Target, universal stress protein from Cyanophyceae: MPFSKLMIAVEKPPLALKVAETGFALANALNAEVVLVHVNPSALLYAPDSGMSAAQLNAKMTLEAEKLLQQLVTLYADAVTSTSFVLEGRAEKEILAMMQTLKPDVLVMGTHSRKPWQKLLLGSVSEGIIRHSTCPVMVIRDTED

Starting binder: MKKISEKEFKKLKDRVKEIFSSRGKREIRLAKIEISKENGKIRIRALVEKNPSTDIKKLIEIYEEIMSELKKLGGTNLTFRVSFKKKKR

All structures and outcomes described here are computed predictions, not experimental measurements.

## Round 1

N77R+F84N alters the binder's third strand, where N77 has no stable contact and F84 rests against target L87. In a phrase, predicted binding is far better, and this design becomes the running best. Binder R77 lies against target V73 and hydrogen-bonds to the backbone of target A77, D78 and V80, while binder N84 gains a backbone hydrogen bond with target E88. Either substitution may help secure the strand.

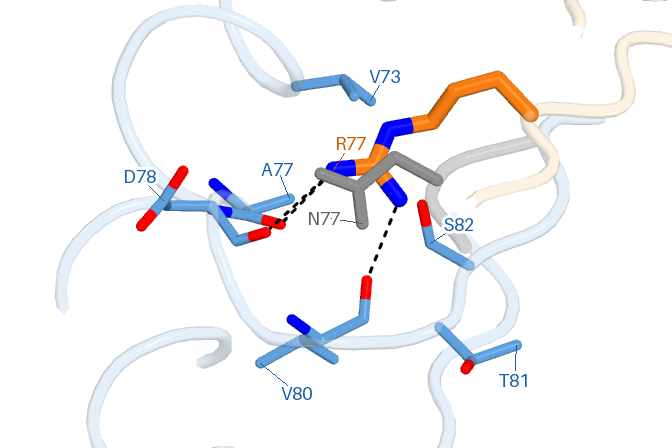
N77R (old side chain gray, new orange) near target V73, A77, D78 and V80 (blue), with the old binder overlaid on the new pose. In every panel, a dashed line is a polar contact in that particular model; the text counts only contacts that most of the models share.

## Round 2

L47V+M67R replaces binder L47, which has no lasting contact, and M67 in the second helix, which grazes target T81 and T83. The result is probably a better binder, and it becomes the running best. Binder V47 stays out of contact, while R67 forms a salt bridge with target E33, a plausible but unisolated source of the gain.

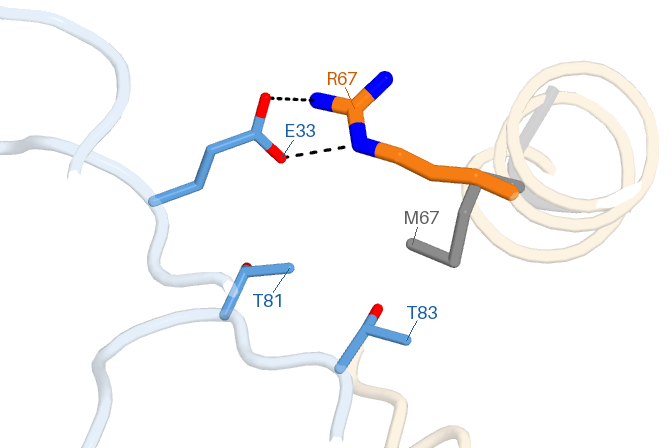
M67R with target E33, T81 and T83.

## Round 3

E27D+T79L changes binder E27, a loop residue without stable contacts, and T79, which touches target E66 and S84. Per the model, recognition of the target is essentially unchanged, and neither substitution is kept. Binder L79 also reaches target Q70, but lost contacts elsewhere, including binder E64's salt bridge to target K5, may offset this.

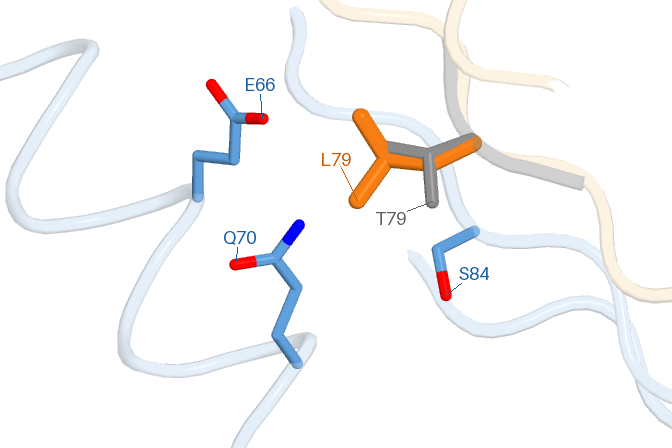
T79L with target E66, Q70 and S84.

## Round 4

I60L+Y63E alters the binder's second helix, where I60 sits against target F85, M98, T101 and L102, and Y63 against target T83 and F85. It seems that the pair is inconsequential for predicted binding, and the running best stands. Leucine preserves the hydrophobic contacts, and binder E63 adds a hydrogen bond to target T83. Binder R67 trades target E33 for T81, S82 and T83, apparently an even exchange.

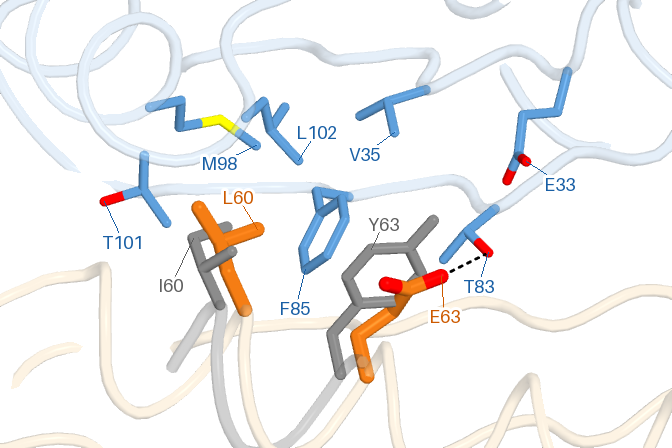
I60L+Y63E with target T83, F85, M98, T101 and L102.

## Round 5

I56L+L78N replaces binder I56, which contacts target A97 and M98, and L78, which rests on target T83 and pairs with the backbone of target S84. The predicted outcome is, in short, far worse, and the pair is dropped. Binder L56 keeps the same partners, but N78 only brushes target T81 and S82. Loss of packing and strand pairing there is the likelier cause.

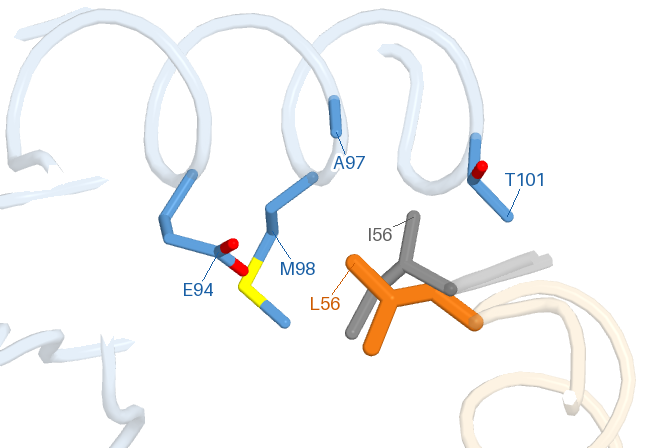
I56L with target E94, A97, M98 and T101.

## Round 6

I60M+Y63A+T79V+F80Y changes binder I60 at the hydrophobic patch around target M98, T79 beside target E66 and S84, and Y63 and F80, both against target T83 and F85. F80 also pairs with the backbone of target S84 and V86. This is probably a much worse binder and is discarded. Binder M60 loses target L102, A63 loses target T83, and V79 loses target E66. Thinner packing may be responsible, as may the added hydroxyl of binder Y80, although that residue keeps its contacts.

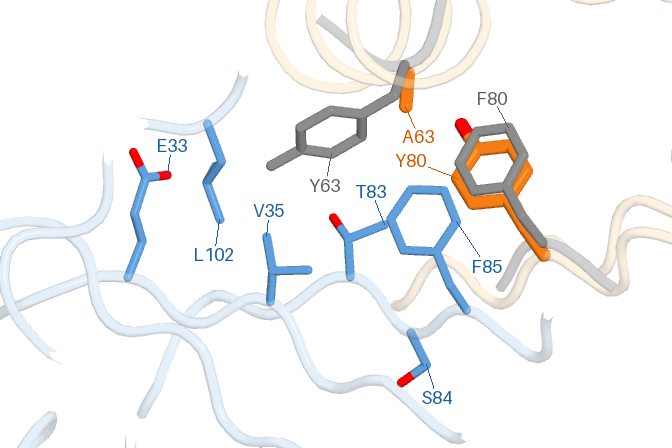
F80Y+Y63A with target T83, S84 and F85.

## Round 7

I60L+R77Q+T79L+F80M revisits binder I60, T79 and F80 and replaces R77, which touches target V73 and bonds to the backbone of target D78 and V80. The model suggests that recognition stays about the same, so the running best is retained. Binder Q77 keeps only target V73, L60 keeps its patch, and L79 adds target Q70. Binder M80 preserves strand pairing and contact with target F85. Neither the arginine's hydrogen bonds nor the aromatic ring appears indispensable in this combination.

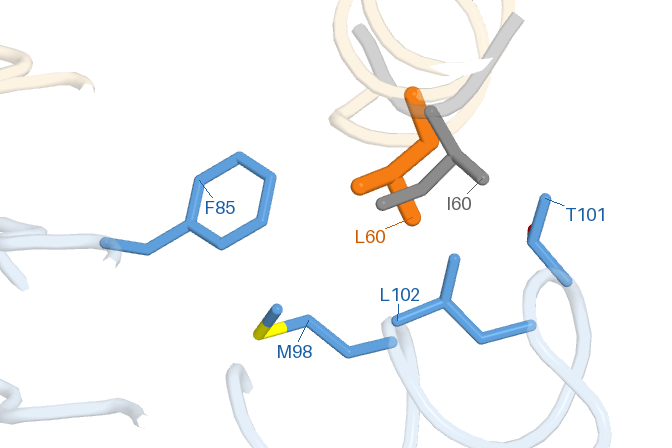
I60L with target F85, M98, T101 and L102.

## Round 8

I60W+Y63W replaces two binder helix residues that both touch target F85. The pair appears strongly unfavorable to predicted binding and is not kept. Both tryptophans contact the target, but the pose shifts, position 60 loses target M98, and binder R77 loses its hydrogen bonds to the target backbone. The two large rings may be too bulky together.

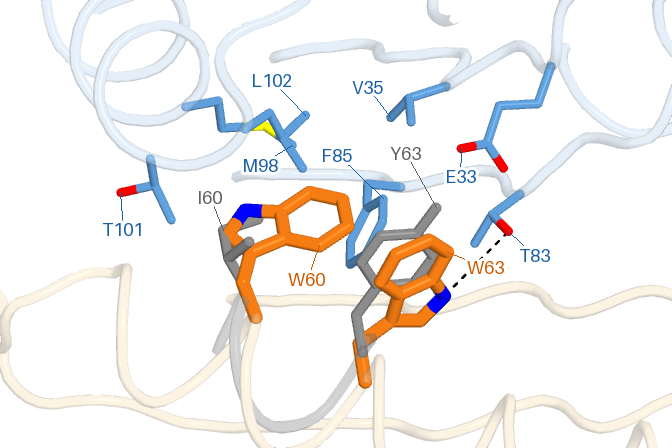
I60W+Y63W with target V35, T83, F85, T101 and L102.

## Round 9

I60Q+R77N replaces binder I60 at the hydrophobic patch and returns R77, beside target V73, to asparagine. Put briefly, the prediction is far worse, and the running best stands. The model cannot place the binder with confidence. A polar amide probably suits target F85, M98 and L102 poorly, though the reversion may also contribute.

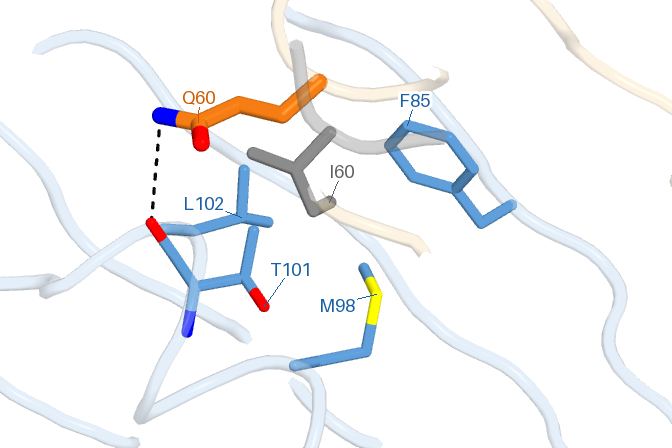
I60Q with target F85, M98, T101 and L102.

## Round 10

R77Q+F80Y+V82I+N84E spans the binder's third strand. R77 touches target V73, F80 covers target T83 and F85, V82 pairs with target V86 and touches L87, and N84 bonds to target E88. The variant probably binds much worse and is dropped. Binder I82 keeps its contacts, but Y80 loses target T83 and its pairing with V86, and binder E84 sits close to the like-charged target E88. Repulsion and weakened pairing are likelier causes than R77Q, which was tolerated in round 7.

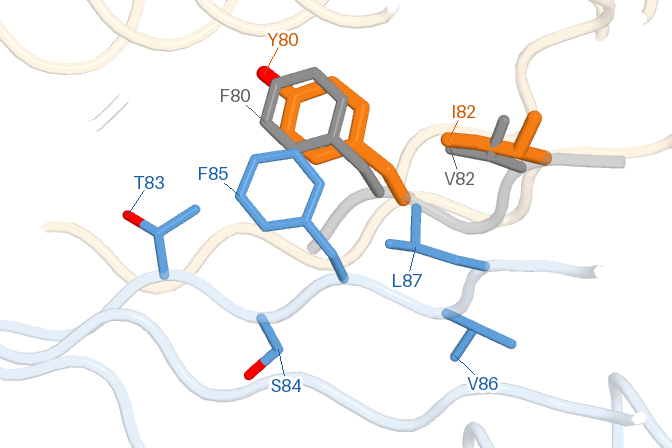
F80Y+V82I with target T83, S84, F85, V86 and L87.

## Round 11

R77F+N84P replaces the binder residues hydrogen-bonded to target D78 and V80 at one end of the strand and target E88 at the other. According to the model, this probably impairs recognition severely, and the pair is discarded. Binder F77 retains only target V73, and P84 makes little contact. Proline may distort the strand's end, compounding the lost hydrogen bonds.

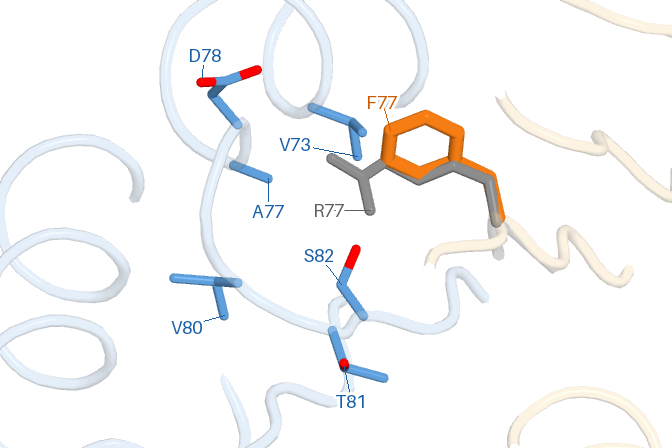
R77F with target V73, D78 and V80.

## Round 12

I60M+N84I changes binder I60 at the hydrophobic patch and N84 beside target E88. The pair seems to matter little for predicted binding, so the running best remains. Binder M60 holds the whole patch, making it an unlikely sole cause of the decline in round 6. Binder I84 touches target E88 without the hydrogen bond, suggesting that this bond is dispensable.

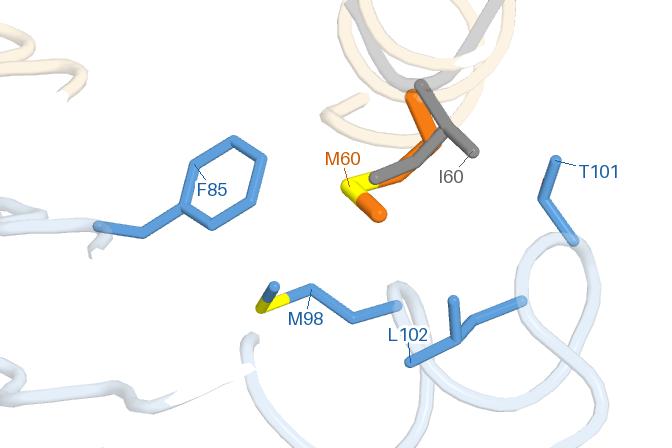
I60M with target F85, M98, T101 and L102.

## Round 13

K50R+I60L+Y63E+T79L changes binder K50, a second-strand residue without stable contacts, along with I60 and Y63 against target F85 and T79 against target E66 and S84. In a word, predicted binding is better, and this becomes the running best. Binder R50 forms a salt bridge with target E94, while L60, E63, L79 and R67 make the contacts seen in rounds 3 and 4. Those rounds were neutral, which points toward the new salt bridge, but a combined effect remains possible.

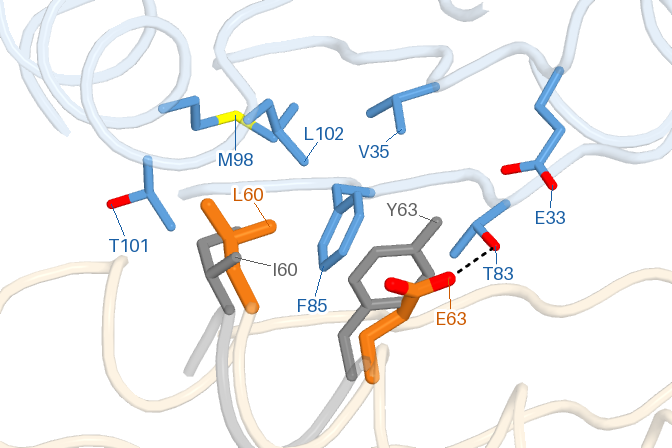
I60L+Y63E with target T83, F85, M98, T101 and L102.

## Round 14

E38D+L78P+F80N+N84S replaces binder E38, which skims target T74, L78 and F80, which pair with target S82, S84 and V86, and N84 beside target E88. The product is probably a far worse binder and is not kept. No reliable pose emerges. Proline lacks the backbone NH used in strand pairing, and asparagine removes hydrophobic cover from target F85, so either could undo the interface.

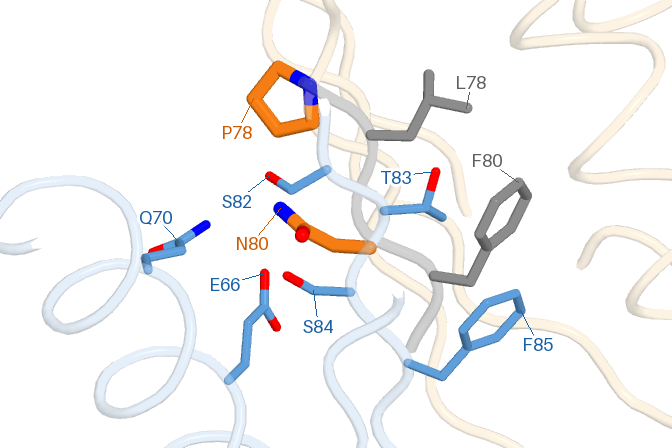
F80N+L78P with target S82, T83, S84 and F85, the variant overlaid on the earlier design's pose.

## Round 15

D14N+I66V alters binder residues in the first and second helices, neither in steady contact with the target. The model indicates that recognition is left about the same, and the running best stands. Both new residues also lack stable contacts, which probably explains the indifference.

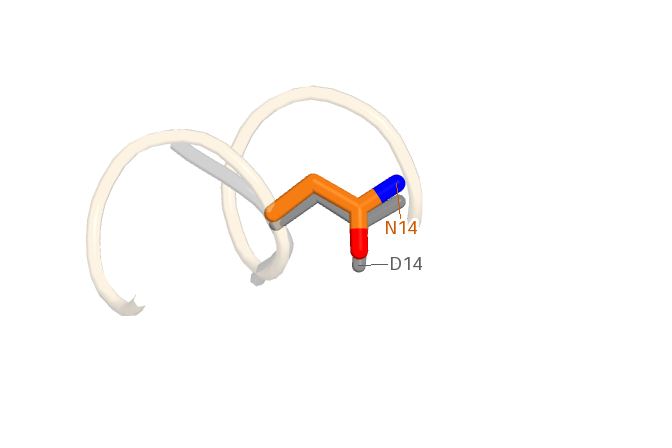
D14N, with no target residue near enough to draw.

## Round 16

K57Y+V82Y replaces binder K57, which touches target T101, and V82, which pairs with target V86 and touches L87. It seems that the pair is highly unfavorable to predicted binding, and it is dropped. The binder's placement becomes uncertain, so contacts offer no explanation. A tyrosine at position 82 may crowd the paired strands.

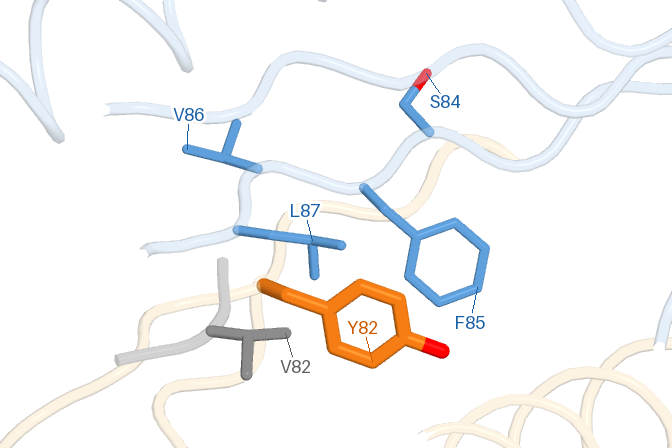
V82Y with target F85, V86 and L87, the variant overlaid on the earlier design's pose.

## What the predictions favor

The best design comes from round 13. It carries L47V+K50R+I60L+Y63E+M67R+N77R+T79L+F84N and is predicted to bind far better than the starting binder.

Final binder: MKKISEKEFKKLKDRVKEIFSSRGKREIRLAKIEISKENGKIRIRAVVERNPSTDIKKLLEIEEEIRSELKKLGGTRLLFRVSNKKKKR

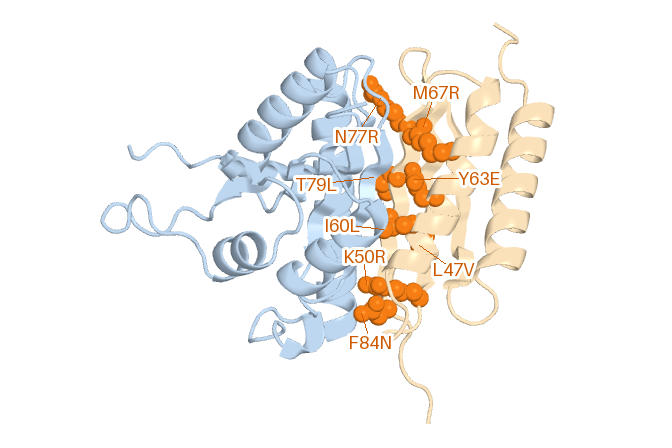
The final complex, with the target pale blue, the binder pale orange and side chains that differ from the start as orange spheres.

The predictions favor a binder strand that pairs with target S82, S84 and V86 through positions 78, 80 and 82. These carry hydrophobic side chains: leucine at 78, phenylalanine or methionine at 80, and valine at 82. Alongside, the binder's second helix covers target F85, M98, T101 and L102, with isoleucine, leucine or methionine at position 60. Position 63 accepts tyrosine or glutamate against target T83 and F85.

Around this core, the favored design uses arginines. Binder R45 and R81 meet target E66, R50 meets target E94, and R67 and R77 hydrogen-bond to the target backbone. Position 84 accepts asparagine or isoleucine beside target E88.

The predictions disfavor designs with proline in the pairing strand, polar residues at binder positions 60, 78 or 80, tyrosine at 80 or 82, tryptophans at 60 and 63, or an acid facing target E88. Each appeared alongside other substitutions, so its individual cost is inferred.